# Designing a nanobody against EscU

The target is EscU from Escherichia coli: GSHMASMSKDEVKREAKDTDGNPEIKGERRRLHSEIQSGSLANNIKKSTVIVKAPTHIAICLYYKLGETPLPLVIETGKDAKALQIIKLAELYDIPVIEDIPLARSLYKNIHKGQYITEDFFEPVAQLIRIAIDLDY

The starting binder is a nanobody (VHH): EVQLVESGGGQVETGGSLRLSCQASGSIFSLLAIAWFRQRPGKEREFVATINSKGDKTTYGSSVKGRFTISRDNAKSTVYLQMNSLKPEDTAVYYCYAGTLLSYSWGQGTQVTVSS

Folding the sequences together gives this model.
Amino acid sequence: GSHMASMSKDEVKREAKDTDGNPEIKGERRRLHSEIQSGSLANNIKKSTVIVKAPTHIAICLYYKLGETPLPLVIETGKDAKALQIIKLAELYDIPVIEDIPLARSLYKNIHKGQYITEDFFEPVAQLIRIAIDLDY
Amino acid sequence: EVQLVESGGGQVETGGSLRLSCQASGSIFSLLAIAWFRQRPGKEREFVATINSKGDKTTYGSSVKGRFTISRDNAKSTVYLQMNSLKPEDTAVYYCYAGTLLSYSWGQGTQVTVSS
């Protein structure tokens, strides 16, 4: 009825927490729901150059544009449920998804959302992006 | 390939100012976003500031935002870093960086030393 139609974001978060039991997993689900509702995740995925993933449910979204960024930028990261949503959105927007377990894990550990990659990642990420970019050379 | 040469470093007291220049060679300079990095003693190189090819968008590291200003003059193939309100923590070798996915260029670096 009307009660469900007026349900707030806080009520949705509380309901999800009650059914899961694991605080870390519940926190990830609440954050993912907020990002989907705001559209920020979809916008970041849509502009991504390439997604690198690991089968252990890690996804890293990289953005590079000649003239705009001096280096590849990590615009989104995700683990578990968020990683699966990133991959689903990447399929929707035709964003290349490439599996590279060591690279995905190392990026997830060392580079946070909103940061440019560090020197250790310059060559492997450049190679990944060159593979992903449909450039006429 | 772009070749980069930094200049303008030196010694300055806390609260002082310096202007760094990065002179580029190569016809593709005006097509590239350019960045400044710095390497503080015992640390890895860290991002300082970047400017897009047109010069109308800039981004700064959190430790320098509000004190440093990056700019460019494409006619002179030069990028500048105006550093104000300098602190001892800004002591570092400053490098400019330009890259494409095909090649990367760093300058040789210019030393900035901020004394108490």

The site on the target has two parts. One is a loop running from Y64 through L66, G67, E68, T69, P70 and L71 to P72, with Y116 from another loop nearby. The other is a helical surface carrying E119, F122, A126, I129, R130 and I133. Residues are numbered sequentially along each chain, not by an antibody scheme.

Nothing here is measured in an experiment: structures and binding effects alike are computed predictions. Each trial mutates the parent sequence, the best design so far, and is compared with it.

## The edge of the target loop

Is the variant with A to K at position 33 and K to R at position 57 predicted to bind more strongly?

Result: No, it is predicted to bind far more weakly, and both mutations are dropped. In the parent, A33 of CDR1 lies against target G67, E68, T69 and P70, while K57 of CDR2 only grazes target E68. The variant has no reliable pose. A long lysine may not fit where a methyl group sits, but this trial cannot separate the two mutations.

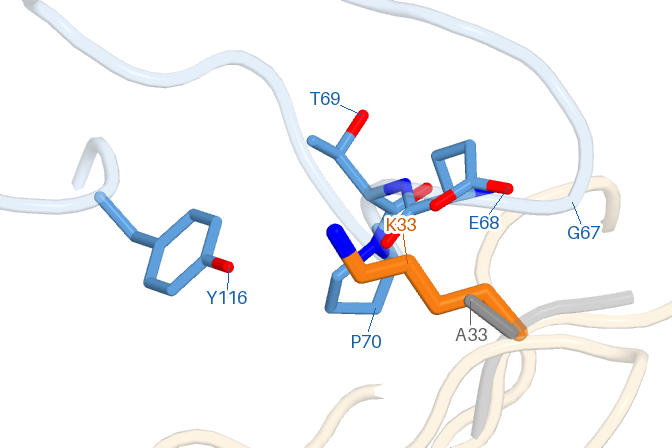
A to K at position 33, laid onto the parent's pose by target G67 to P70, with the old side chain gray, the new one orange and target residues blue. Each close-up shows one of several predicted models, with close polar atoms joined by dashes; the text counts only contacts that most of the models share.

## CDR3 and the helical surface

Does L to Q at position 101 hurt binding?

Result: Yes, it is predicted to hurt, so leucine stays. L101 of CDR3 rests on target Y64, A126 and I129, and its backbone hydrogen bonds to target R130. Glutamine keeps Y64 and reaches I133 but gives up the other contacts. A polar amide is probably a poor partner for this largely hydrophobic patch.

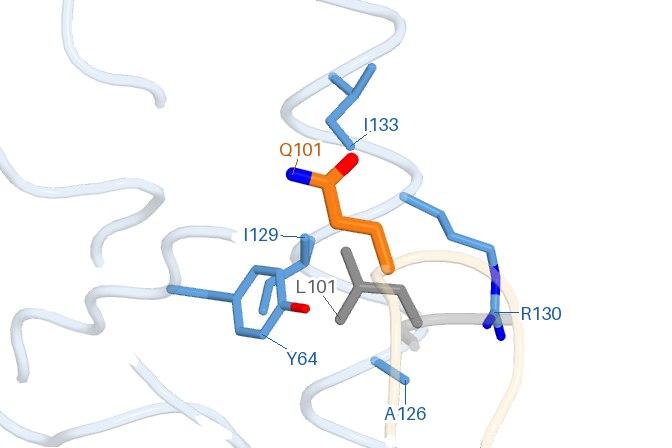
L to Q at position 101, with target Y64, A126, I129, R130 and I133.

What outcome would you predict for Y to W at position 104?

Result: Complex formation is predicted to be favoured, and W104 joins the parent sequence. The CDR3 tyrosine lies against target F122. Tryptophan keeps that contact and extends to target E123, while binder T100 picks up target L66. The larger ring plausibly covers more of the helical surface.

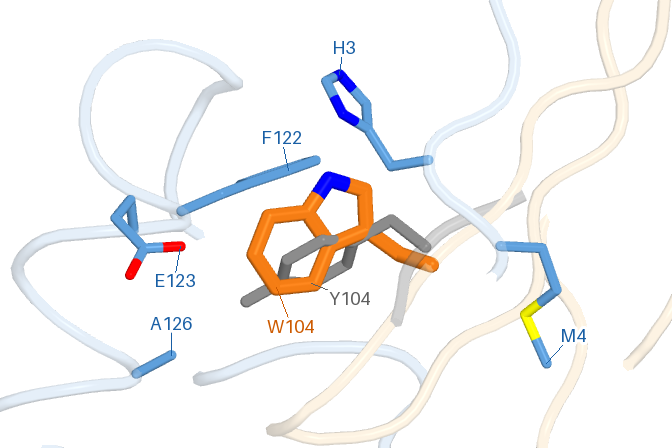
Y to W at position 104, with the old binder laid onto the new pose near target F122, E123 and A126.

Would L to K at position 101 disrupt binding?

Result: Yes, predicted binding is severely disrupted, and the parent stands. The leucine's contacts with target Y64, A126, I129 and R130 give way to a complex that cannot be placed with confidence. Lysine would bring a positive charge onto a hydrophobic patch beside an arginine, which may explain why it fares even worse than glutamine.

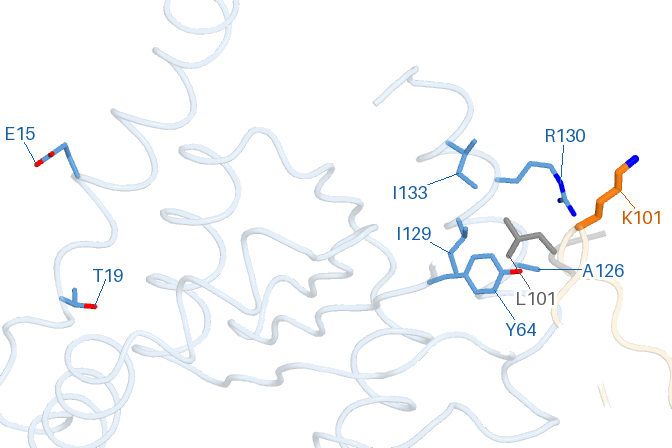
L to K at position 101, with target residues including Y64, A126, I129 and R130.

## The L71 and F122 patch and the neighbouring loop

Is the variant with Y to R at position 97 and L to I at position 102 predicted to bind more strongly?

Result: No, it appears weaker in the model, and neither mutation is kept. Y97, at the base of CDR3, contacts target P70, L71 and F122, whereas arginine only brushes L71. Binder L102 leans on target R130, but isoleucine finds no stable partner, and the pose shifts. A charge among hydrophobic residues is a plausible cost, though either mutation could be responsible.

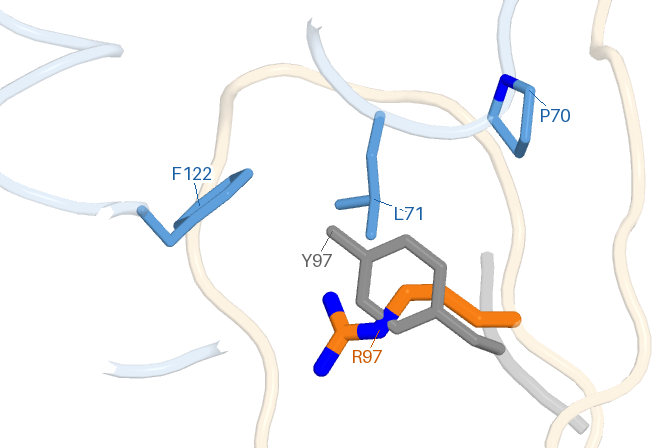
Y to R at position 97, with target P70, L71 and F122.

Does A to K at position 33, together with T to W at position 50, hurt binding?

Result: Yes, the predicted damage is large, and both are discarded. Binder A33 and CDR2's T50 each touch target P70, with T50 also meeting target Y116. With two much larger side chains, no dependable pose emerges. Crowding around the proline is a reasonable guess, without telling us which residue matters more.

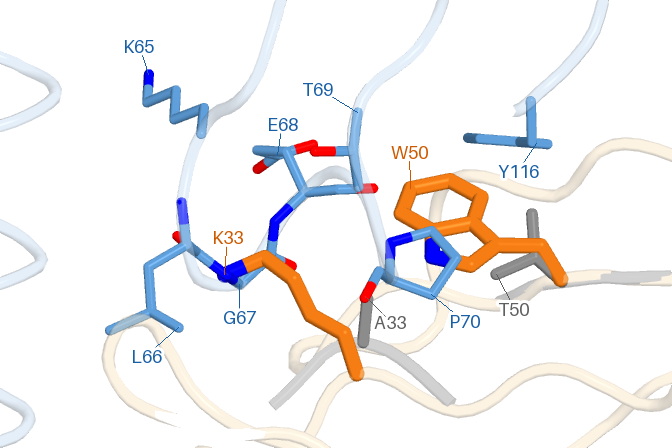
A to K at position 33 and T to W at position 50, laid onto the parent's pose by the target loop and Y116.

How do you expect S to Q at position 53, with Y to W at position 97, to affect complex formation?

Result: It is predicted to be strongly disfavoured, so the parent is unchanged. S53 of CDR2 hydrogen bonds to the backbone of target G67 through both its own backbone and its hydroxyl. Binder Y97 sits against target P70, L71 and F122. The variant yields no trustworthy pose. Glutamine may be too long for the serine's job, or tryptophan too bulky for its space.

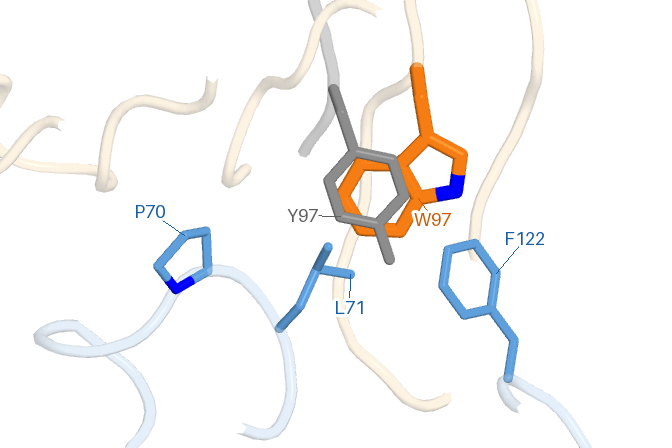
Y to W at position 97, with target P70, L71 and F122.

Would Y to I at position 97 disrupt binding?

Result: No, it enhances predicted binding, and I97 is carried forward. Of the tyrosine's three partners, isoleucine keeps only target F122, and the pose shifts. The backbones of binder L31 and G99 gain hydrogen bonds to target G67 and Y64 respectively, and binder F37 meets target Y116, while some packing by binder T50, T100 and L101 is lost. A smaller hydrophobic side chain may let the nanobody settle more comfortably.

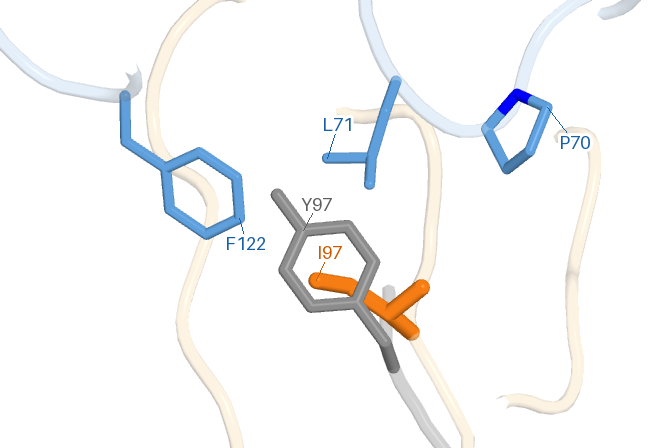
Y to I at position 97, with target P70, L71 and F122.

## CDR1 and CDR2 along G67 to P70

Is the variant with N to K at position 52 predicted to bind more strongly?

Result: No, weaker binding is predicted, and asparagine remains. N52 of CDR2 touches target E68, and lysine adds a salt bridge to it. However, binder S53 loses a hydrogen bond to target G67, and binder G99 and T100 lose theirs to target Y64. An exposed salt bridge often earns little, and here it seems not to repay those losses, even with extra packing by binder L101.

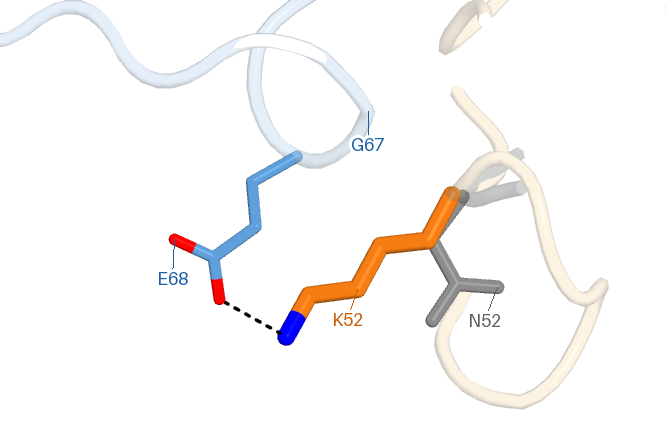
N to K at position 52, with target G67 and E68.

Does L to T at position 32 hurt binding?

Result: No, predicted binding is essentially unchanged, and the parent keeps its leucine. At this CDR1 position, either side chain only skims target L66 and G67. With so little contact, size and polarity probably have little to act on.

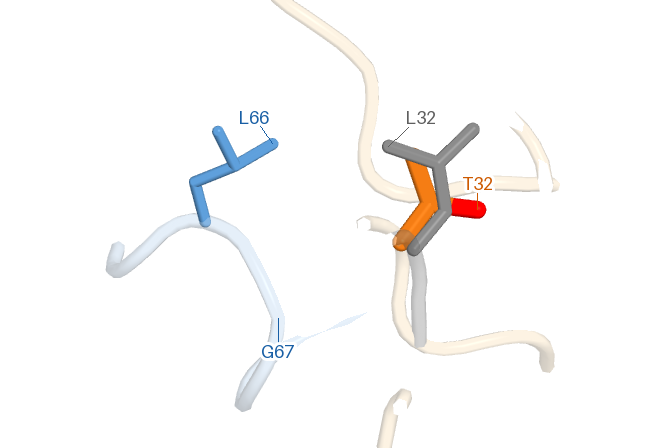
L to T at position 32, with target L66 and G67.

What would you predict for the complex after A to G at position 33?

Result: Its formation is predicted to be heavily disfavoured, so alanine stays. Binder A33 nestles against target G67 through P70, but glycine makes only glancing contact with G67 and P70. Binder F37, L101 and L102 also lose packing. The methyl group likely helps seat the whole interface, and glycine may also loosen the backbone. The earlier variants with lysine here are consistent with a snug fit.

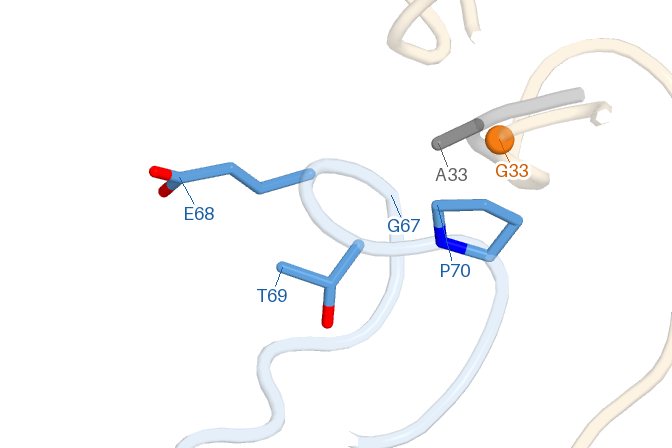
A to G at position 33, with target G67, E68, T69 and P70.

Would A to L at position 35 disrupt binding?

Result: Yes, predicted binding suffers, and the mutation is set aside. Binder A35 touches target P70, and leucine also reaches target Y116. Although binder T50 and L101 gain contacts, framework F37 loses both target L71 and Y116, and binder G99 loses its hydrogen bond to target Y64. The added bulk appears to displace a useful neighbour.

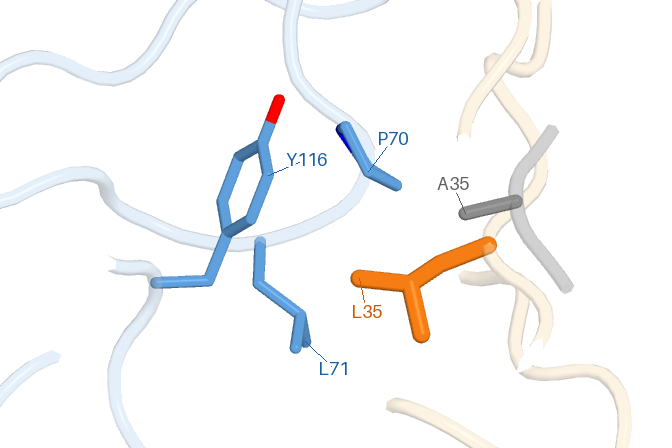
A to L at position 35, with target P70, L71 and Y116.

## The tip of CDR3, from Y64 to R130

Is the variant with T to D at position 100 and L to E at position 102 predicted to bind more strongly?

Result: Yes, it appears stronger in the model and becomes the parent sequence. Binder T100 has a backbone hydrogen bond to target Y64, and L102 lies on target A126, I129 and R130. Their replacements make only light contact, D100 with Y64 and L66, and E102 with R130. Between them, binder L101 gains Y64, A126 and I129, while binder L31 and G99 lose hydrogen bonds and binder R45 loses its salt bridge to target E119.

Acidic flanks may favour turning the leucine into the patch, and may complement R130. Yet L101 gains the same contacts in the K52 and L35 variants, so this packing is not a full explanation, and neither mutation can be credited alone.

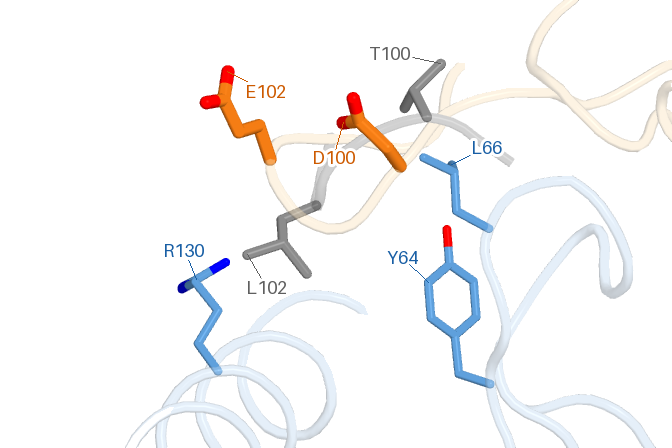
T to D at position 100 and L to E at position 102, with the old binder laid onto the new pose by target Y64, L66 and R130.

Does E to Y at position 102 hurt binding?

Result: Yes, it is predicted to hurt, and glutamate is retained. Tyrosine lies against target R130 more fully than glutamate does, but binder F37 loses target Y116 and binder W104 loses target Y64. Negative charge near the arginine may be worth more than added packing, although glutamate shows no salt bridge.

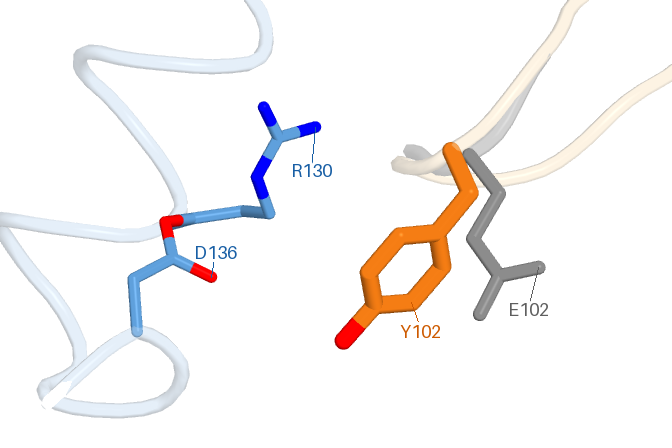
E to Y at position 102, with target R130 and D136.

How should A to K at position 33, with E to A at position 102, affect complex formation?

Result: It is predicted to be sharply disfavoured, and neither mutation survives. Binder A33 fits against target G67 through P70, and E102 lightly touches target R130, but the variant has no convincing pose. Lysine at 33 has now done this with three different partners, which makes it the likely cause, though it is never tested alone.

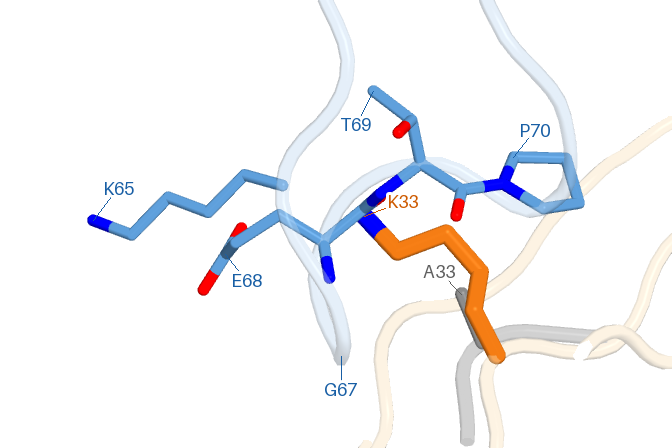
A to K at position 33, laid onto the parent's pose by target K65 and G67 to P70.

Would L to A at position 101 disrupt binding?

Result: Yes, predicted binding is weakened, and leucine is kept. L101 spans target Y64, A126, I129 and R130, with a backbone hydrogen bond to R130, whereas alanine reaches only I129. The binder's R45 salt bridge and G99 hydrogen bond return without making up the difference. With glutamine and lysine also faring worse, this position seems to need both bulk and hydrophobicity.

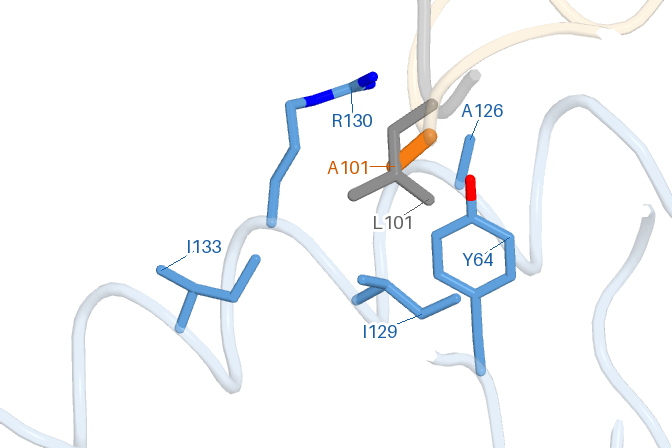
L to A at position 101, with target Y64, A126, I129, R130 and I133.

## The whole interface

The best design carries Y to I at position 97, T to D at position 100, L to E at position 102 and Y to W at position 104. It is predicted to bind far better than the start, with a confidently modelled interface.

Its sequence is: EVQLVESGGGQVETGGSLRLSCQASGSIFSLLAIAWFRQRPGKEREFVATINSKGDKTTYGSSVKGRFTISRDNAKSTVYLQMNSLKPEDTAVYYCIAGDLESWSWGQGTQVTVSS

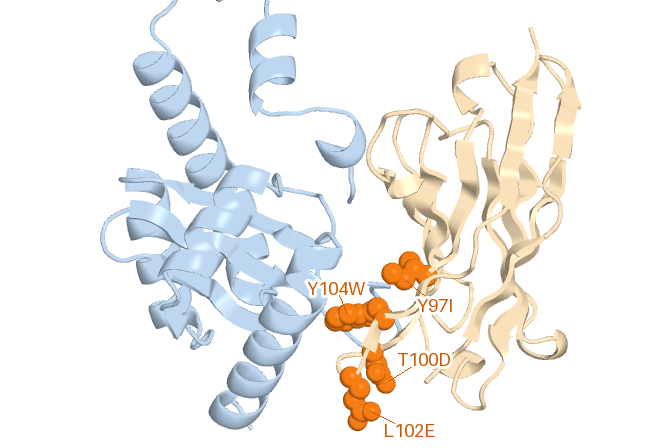
The final complex, with the target pale blue, the binder pale orange and side chains that differ from the start as orange spheres.

What, then, does EscU want from a binder? Along the target loop, the predictions favor small side chains that fit closely: alanine at binder positions 33 and 35, against P70. They retain binder N52 beside target E68, S53 bonded to target G67, and framework F37 and F47 on target Y116.

Toward the helical surface, they favor hydrophobic residues of suitable size: I97 on target L71 and F122, L101 across target Y64, A126, I129 and R130, and W104 bridging loop and helix from Y64, L71 and P72 to F122 and A126. Framework W106 adds contact with target F122 and a hydrogen bond to E119. The acidic pair D100 and E102 is favored on either side of L101.

The predictions argue against glycine and probably lysine at binder position 33, leucine at 35, lysine at 52, tyrosine in place of glutamate at 102, and a polar, charged or tiny side chain at 101. A new contact is not worth having if it unsettles the fit around it.